Interviewer: The target is a DNA primase/polymerase bifunctional N-terminal domain-containing protein from Streptomyces.

Its sequence is: MRPDSELADLLLLHCAGILPVGPGFEVVLIDEDLAHQAVALLDRMELSVDPVGAVSAVEGRWAFFVPEESDIPVWPARTQYFSCGTTLPLPPIPGTTPALINSTRWIRWQPFGRVITAPLLLQLAVNAVAPRALAS

The starting minibinder is: MSRFRFSPEFLRRLDRRFERDPARFVRNLYGFDPAAARVRPGQRLSPREMRAARERKRAAIRDFEEALA

The predicted pose of the binder on its target:
């Protein structure tokens, strides 16, 4: 896994452009309504360290950055895992000129902070809220 | 409204992943903890580390079920 400072620099380099996924990290895309509920659950738990790193929205889904080999067999439907060799459009740096390039925006932006989301905590949160979303 | 509980099938899938690679599981659970972030996939855990890892897994499941209650 790449150090978080190196990943933060990589994201900054590719803002308003196309990020090659990997090596050193991977990406999980989650349908926006499901992702929103999962992140809200994690926030409500008030963990001493926020498990959520950088999050962008792209075409109705939220993108989370995770360590390599986090393609865990319990990711539910309505998720998509991007491994090394795929690409992800990134929004412009927040607070700069708004651009509608690739219909993207930052949901959580930490330009000099932690990029990586804890993938198992995210997975647990998604699996916890998925039955509620379907039942409701 | 009934208290939320993860299904037994989901928990069995989670357990199988834990047993396959406990070190990777711990890293993925708290990947920004400095100790957990340095754990490599496939790294062998001591019996003490294994007991701690199992407790972390159980604690995480309990915390989510409590938060949704």
């Amino acid at each position: 896994m790449r150090p978080d400072s190196e990943l933060a620099d990589l994201l900054l380099l590719h803002c308003a452009g196309i990020l090659p996924v990997g090596p050193g990290f991977e990406v999980v895309l989650i349908d926006e309504d499901l992702a929103h509920q999962a992140v809200a659950l994690l926030d409500r738990m008030e963990l001493s360290v926020d498990p959520v790193g950088a999050v962008s929205a792209v075409e109705g889904r939220w993108a989370f950055f995770v360590p390599e080999e986090s393609d865990i067999p319990v990711w539910p439907a309505r998720t998509q895992y991007f491994s090394c060799g795929t690409t992800l459009p990134l929004p412009p740096i927040p607070g700069t000129t708004p651009a509608l390039i690739n219909s993207t925006r930052w949901i959580r932006w930490q330009p000099f902070g932690r990029v990586i989301t804890a993938p198992l905590l995210l997975q647990l949160a998604v699996n916890a809220v998925a039955p509620r979303a379907l039942a409701s | 409204m009934s208290r939320f509980r993860f299904s037994p099938e989901f928990l069995r899938r989670l357990d199988r992943r834990f047993e396959r690679d406990p070190a990777r599981f711990v890293r993925n659970l708290y990947g920004f903890d400095p100790a957990a972030a340095r754990v490599r996939p496939g790294q062998r855990l001591s019996p003490r580390e294994m007991r701690a890892a199992r407790e972390r897994k159980r604690a995480a499941i309990r915390d989510f079920e409590e938060a949704l209650a």

Designer: Every structure and binding outcome here comes from computation rather than experiment.

Interviewer: What does F6D+R13M+L14V+A60Y do to the binder?

Designer: Computed binding goes down. In the parent sequence, binder F6 rests against target L124 and R13 against target V74, while L14 and A60 only graze the surface. The mutant cannot be placed reliably, so its contacts are unknown. A charged aspartate beside a leucine is one plausible cost.

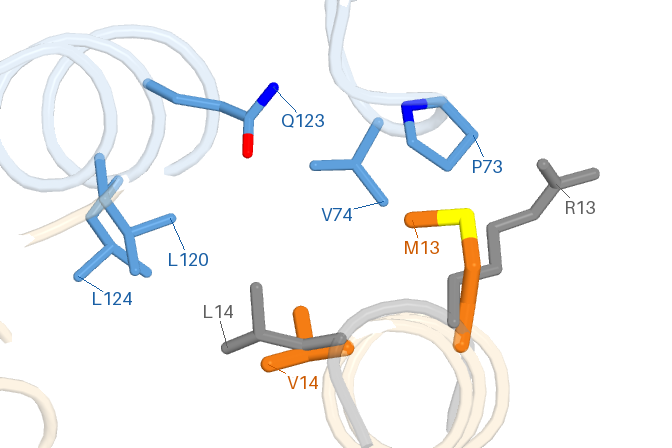
R13M+L14V laid onto the parent pose near target V74, L120 and L124, with old side chains gray, new ones orange and target residues blue. Here and below, any dashes link polar atoms that lie close in one sampled model; some don't hold up in repeat predictions, and the text doesn't count them.

Interviewer: How about F10A+F64S?

Designer: It underperforms in silico, with no dependable pose. Binder F10, in helix 1, normally meets target V74, L124 and N127. Binder F64, in helix 4, covers target L41, L42, M45, L121, L124 and A125. Removing both rings probably strips away much of the nonpolar contact.

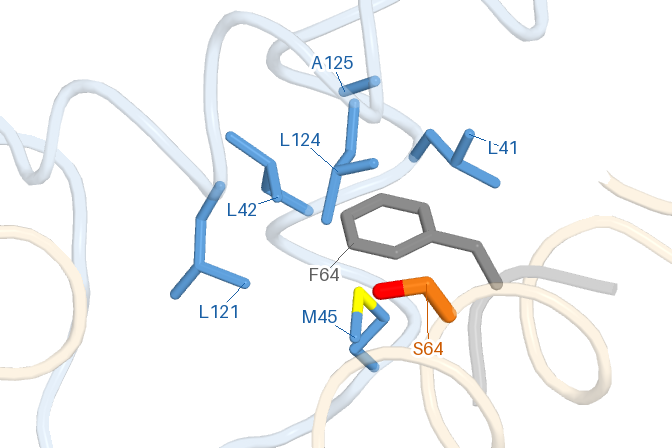
F64S beside target L41, M45, L121 and L124.

Interviewer: And F10V+R27N+P41H+A67W?

Designer: The combination is predicted to be harmful. In the parent sequence, binder R27 and P41 have little or no contact, and the A67 backbone hydrogen-bonds to target R44. Valine may be too short to stand in for F10, but without a trustworthy pose the other replacements remain suspects too.

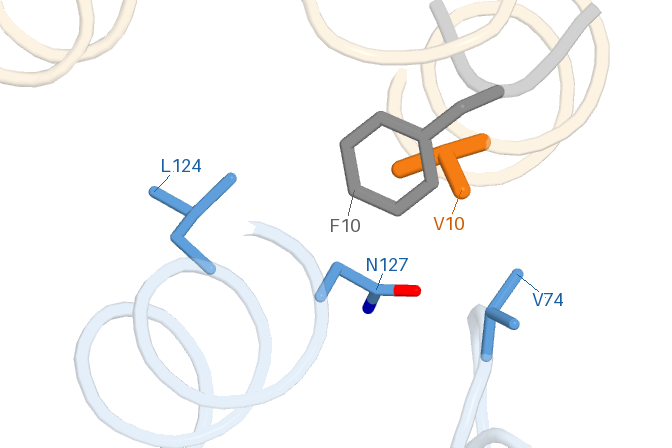
F10V with target V74, L124 and N127.

Interviewer: What happens with R13Y+Y30V+F32Y+F64K?

Designer: This mutant is less likely to bind, by the model, and its placement is uncertain. Lysine would bring a charge into the greasy patch that binder F64 covers, and burying a charge is costly. Binder F32, which lies against target V49, P51, R114, A118 and L121, also gains a hydroxyl that may need a partner.

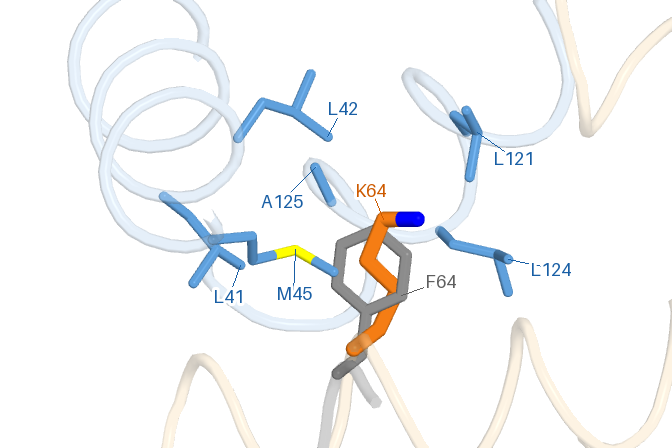
F64K laid onto the parent pose among target L41, M45, L121 and L124.

Interviewer: What about F10N+R17L+R24N+L68Q?

Designer: The modelled interaction gets weaker, and no clear pose emerges. Binder F10 and L68 both face nonpolar groups, the latter around target L41 and A128, so polar amides may suit them poorly. The effects of replacing binder R17, against target I72, and R24, near target E69, cannot be separated out.

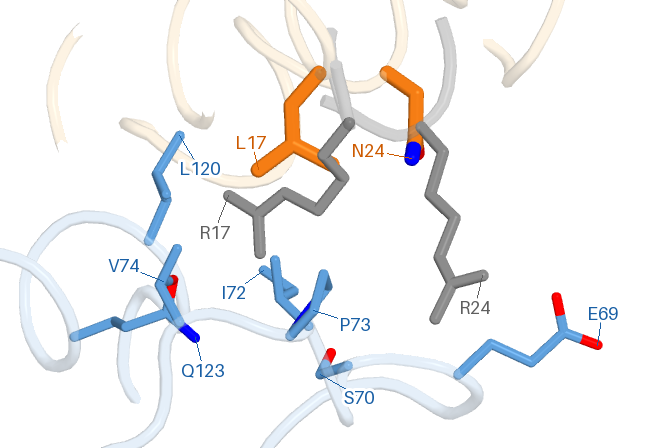
R17L+R24N near target E69, I72 and P73.

Interviewer: How does F10H+R27K fare?

Designer: Computed binding falls, leaving the pose unresolved. R27K keeps a positive charge at the rim, near target P67 and E68, so F10H is the likelier cause. Histidine retains a ring, but a smaller, more polar one that probably matches target V74 and L124 less well.

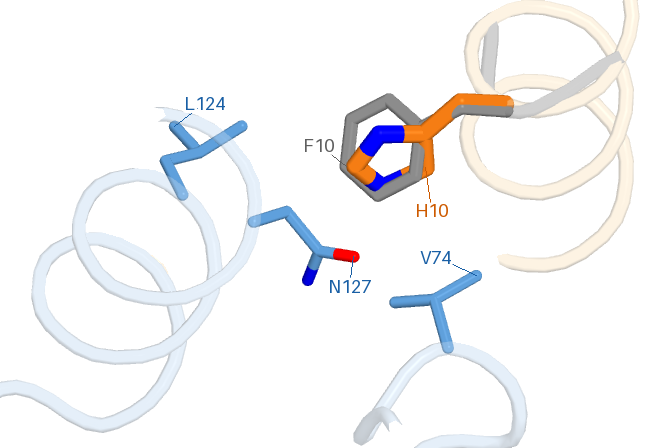
F10H laid onto the parent pose beside target V74, L124 and N127.

Interviewer: What is the outcome of N28D+L68A?

Designer: It underperforms in silico and has no reliable placement. Binder N28, in helix 2, sits against target P119 and shares a backbone hydrogen bond with target L120. Aspartate has a similar shape, but its charge may be unwelcome so close to that surface. L68A also trims a contacting side chain, so this pair alone cannot assign blame.

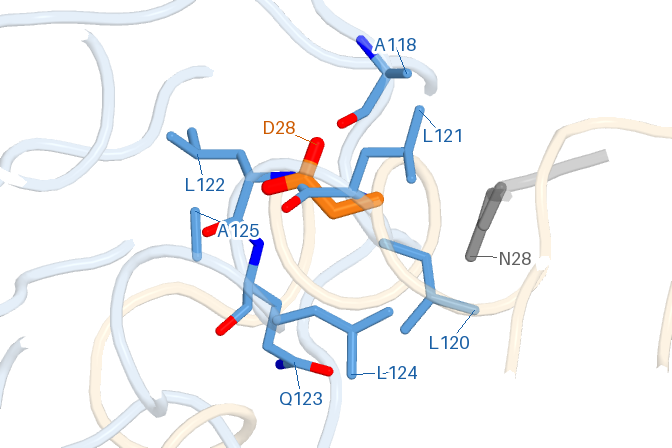
N28D laid onto the parent pose near target A118, L120 and L121.

Interviewer: And F6M+F64Y?

Designer: Together they are predicted to be harmful. Methionine removes the flat ring next to target L124, while tyrosine adds a hydroxyl facing the nonpolar patch around target L41 and L121. Either could disturb the fit, though the pose is too uncertain to tell.

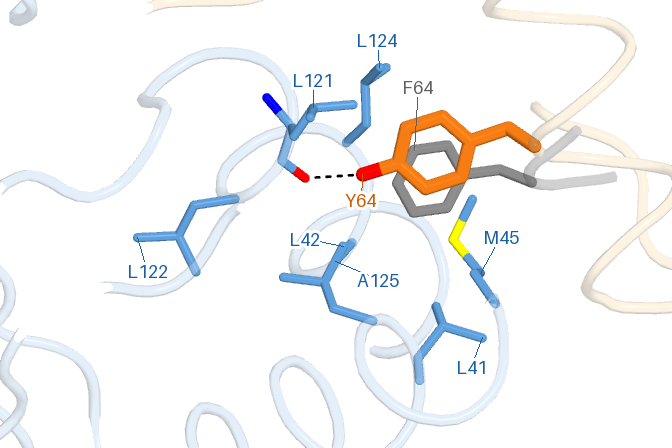
F64Y among target L41, M45, L121 and A125.

Interviewer: What does N28L+L68Y do?

Designer: Computed binding stays about level, and the parent sequence is kept. Binder L28 touches target S70, I72 and P119 and preserves the backbone bond to target L120, which does not need asparagine's side chain. Binder Y68 adds contact with target V129 but loses a backbone hydrogen bond to target R132. Gains and losses may cancel.

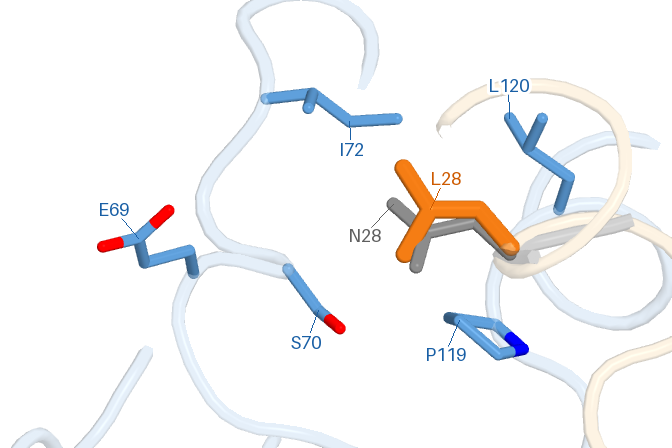
N28L with target S70, I72, P119 and L120.

Interviewer: How about N28D+G31E+F32A+A35E?

Designer: By the model, binding becomes less likely, and no pose is convincing. Binder positions 31 and 35 have no steady contact to lose. More probable causes are the charge at 28 and the removal of the F32 ring from target V49 and L121, both affecting helix 2.

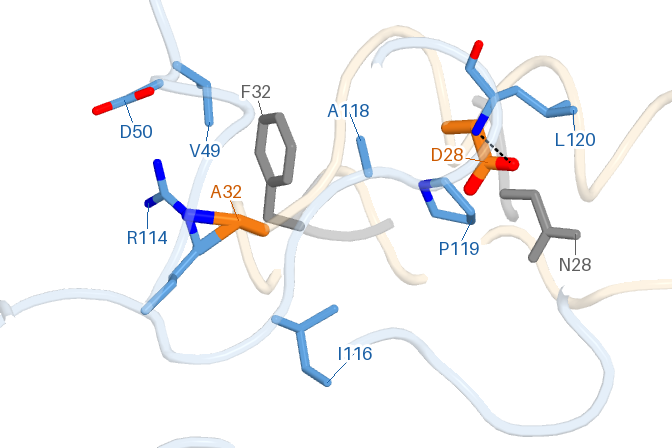
F32A+N28D near target V49, R114, P119 and L120.

Interviewer: What happens with R27H+L68A?

Designer: It outperforms in silico and becomes the parent sequence. The contacts do not readily explain why. Binder H27 has no steady partner, and A68 only brushes target L41 and A128, losing the bond to target R132, although binder N28 gains contact with target L120. Since L68A is compatible with improvement, N28D looks the likelier problem in N28D+L68A.

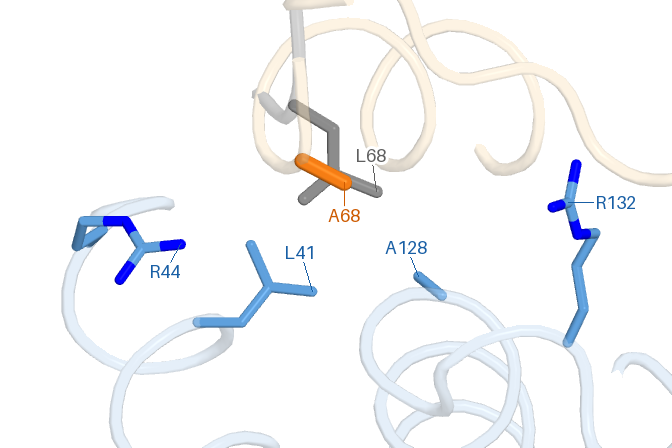
L68A beside target L41, R44, A128 and R132.

Interviewer: On that parent sequence, what does N28M+F64Q do?

Designer: Computed binding drops sharply, with no credible pose. Binder position 28 has already tolerated a nonpolar leucine, so suspicion leans toward glutamine, which would put a polar amide against target L41, M45 and L121. Methionine is not cleared, however.

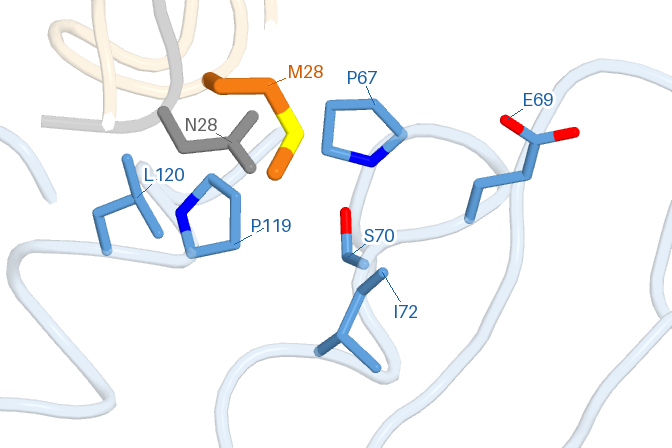
N28M near target S70, I72, P119 and L120.

Interviewer: And F4D+R24H+L29V+A68E?

Designer: The modelled interaction gets much weaker, and the new contacts are unknown. Binder F4 and A68 both lie by target A128, so two acids would arrive near a nonpolar spot. Shortening binder L29 may also loosen its hold on target L120 and L121.

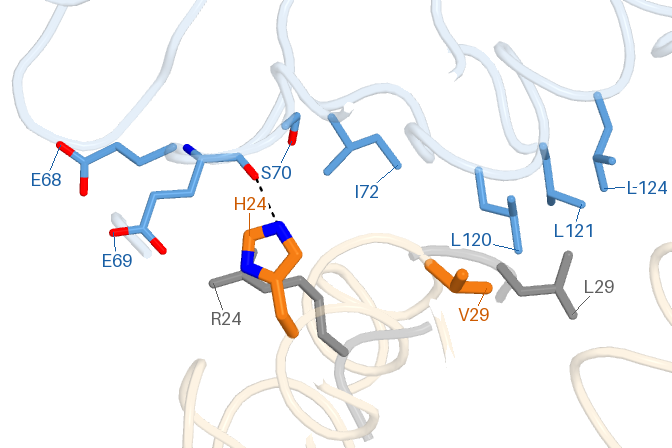
L29V+R24H with target E68, E69, L120 and L121.

Interviewer: How does F32L+A67E compare?

Designer: It is predicted to be harmless, but brings no clear gain and is not carried forward. Binder position 32 trades its current partners, target R114 and I116, for L47 and L121. Binder E67 keeps alanine's contact with target M45, reaches target L41 and forms a salt bridge with target R44. An exposed salt bridge often adds little, because water competes for both charges.

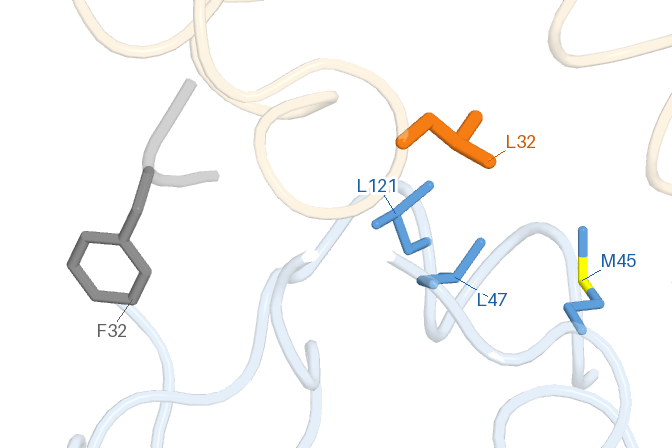
F32L beside target M45, L47 and L121, with the old binder laid onto the new pose.

Interviewer: What about F10N+R17D+N28M+A67V?

Designer: This mutant underperforms badly in silico. Binder N10 only skims target N127, giving up target V74 and L124, and binder F32 loses target R114. Other contacts appear: binder D17 meets target P73, M28 adds target S70 and I72, V67 adds target L41 and R44, and L14 settles against target L124. They apparently cannot offset the losses, of which the F10 ring seems the most serious.

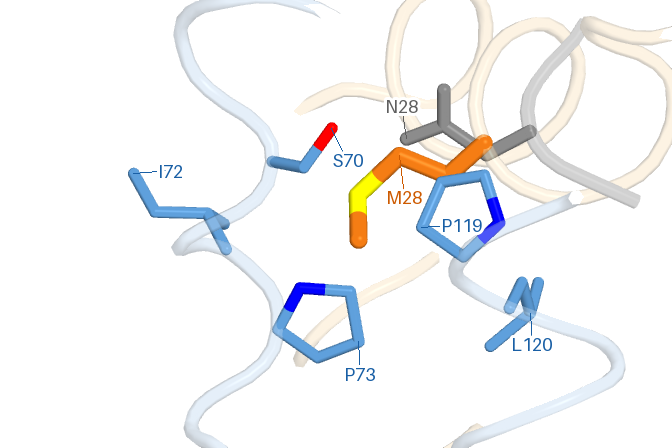
N28M among target S70, I72, P73, P119 and L120.

Interviewer: What does F6N+G31L give?

Designer: A mutant far less likely to bind, by the model. In the parent sequence, the binder's loop residue F6 spans target L124, N127 and A128, whereas asparagine offers just a hydrogen bond to N127. Binder L31 gains contact with target P67 and A118. Losing the ring probably matters, though replacing glycine could carry its own cost.

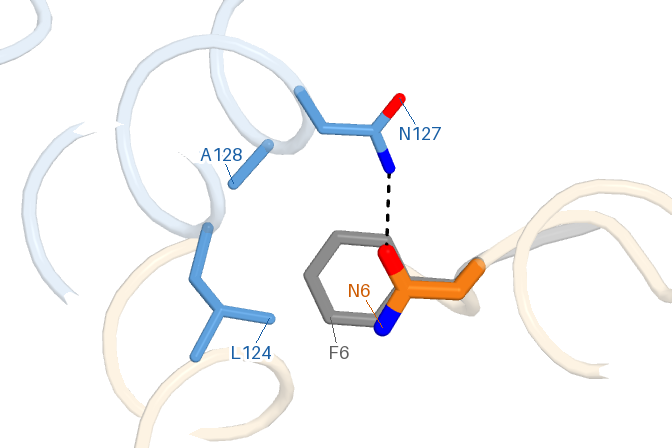
F6N with target L124, N127 and A128.

Interviewer: And F10N+R17K+F32W+A60V?

Designer: Computed binding goes down steeply, and the pose is undetermined. Asparagine again replaces the ring that covers target V74 and L124, consistent with the other losses at binder position 10. Tryptophan could also be too bulky beside target R114 and I116.

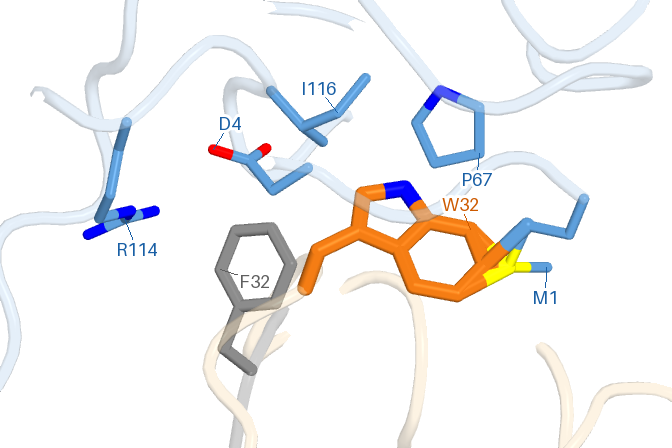
F32W near target P67, R114 and I116.

Interviewer: How does R17L+F25W fare?

Designer: The pair is predicted to be very harmful. The contacts leave this unexplained: binder position 17 still meets target I72, position 25 still meets target L120, and the A68 backbone even gains a hydrogen bond to target R132. The larger tryptophan may fit awkwardly, but that is conjecture.

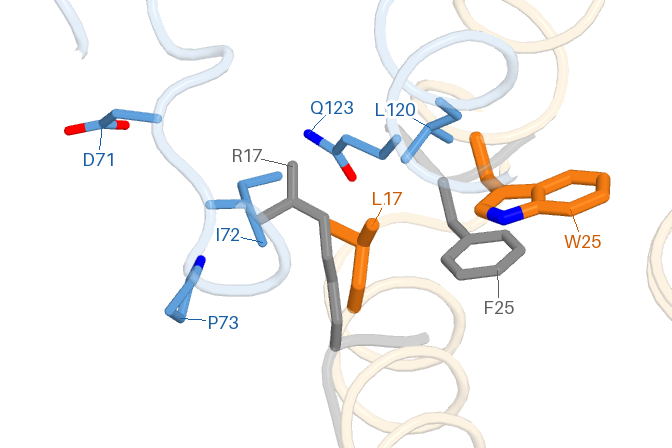
R17L+F25W beside target I72, P73 and L120.

Interviewer: What happens with R17L+Y30S+D63R+F64V?

Designer: The modelled interaction gets much stronger, and this becomes the parent sequence. The pose shifts. Binder V64 covers less than phenylalanine but retains target L41, M45 and L124, while R63 leans on target M45, which aspartate only grazes. Binder position 17 moves from target I72 to P73, and S30 comes lightly against target P67 and I116.

Elsewhere, binder L14 gains target V74, and binder R24 and F25 gain target I72, though F32 loses target R114. A smaller, still nonpolar residue at 64 may let the binder settle closer to that I72 to V74 loop, but no single replacement can take the credit. The presence of R17L here also points toward F25W as the trouble in the previous mutant.

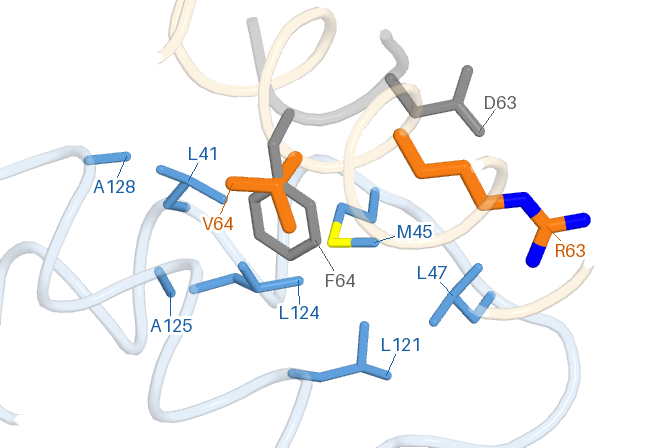
F64V+D63R among target L41, M45, L121 and L124.

Interviewer: Which design is best overall?

Designer: That one, which far outperforms the start in silico and carries R17L+R27H+Y30S+D63R+F64V+L68A.

Its sequence is: MSRFRFSPEFLRRLDRLFERDPARFVHNLSGFDPAAARVRPGQRLSPREMRAARERKRAAIRRVEEAAA

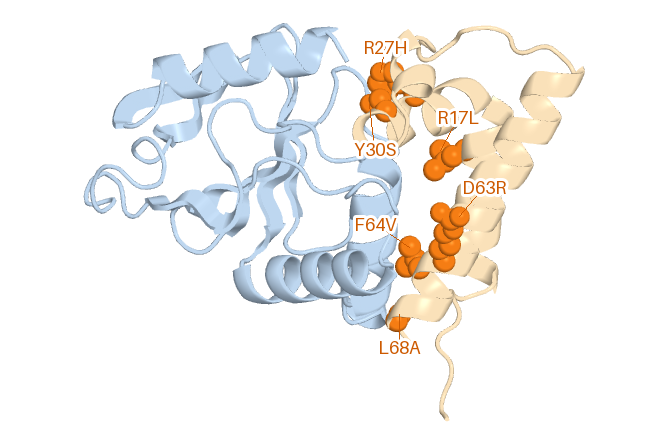
The whole final complex, with the target pale blue, the binder pale orange and side chains that differ from the start as orange spheres.

Interviewer: So what does this target want from a binder?

Designer: The predictions favor nonpolar cover for the target's helical surface around L41, M45, L120, L121, L124 and A128, together with contact along its E68 to V74 loop. They favor phenylalanine at binder positions 6 and 10, both against target L124 and N127. Every mutant replacing either underperforms, though always with other replacements present. Binder F4, F25 and L29 are also worth keeping, on thinner evidence.

At binder position 28, the model favors an uncharged residue that preserves the backbone bond to target L120. Leucine is tolerated, and in the final design asparagine also hydrogen-bonds to the backbone of target S70. Binder R13, R24 and H27 bond to the same loop's backbone at target P73, E69 and E68. Position 32 accepts phenylalanine or leucine. Position 64 suits a fully nonpolar side chain, and valine is large enough in the company of L17, S30 and R63. Position 68 can be as small as alanine.

The predictions argue against polar or charged residues at binder positions 6, 10 and 64, smaller side chains at 10, aspartate at 28 and probably tryptophan at 25. They favor keeping the central nonpolar contacts over trading them for extra ones at the rim.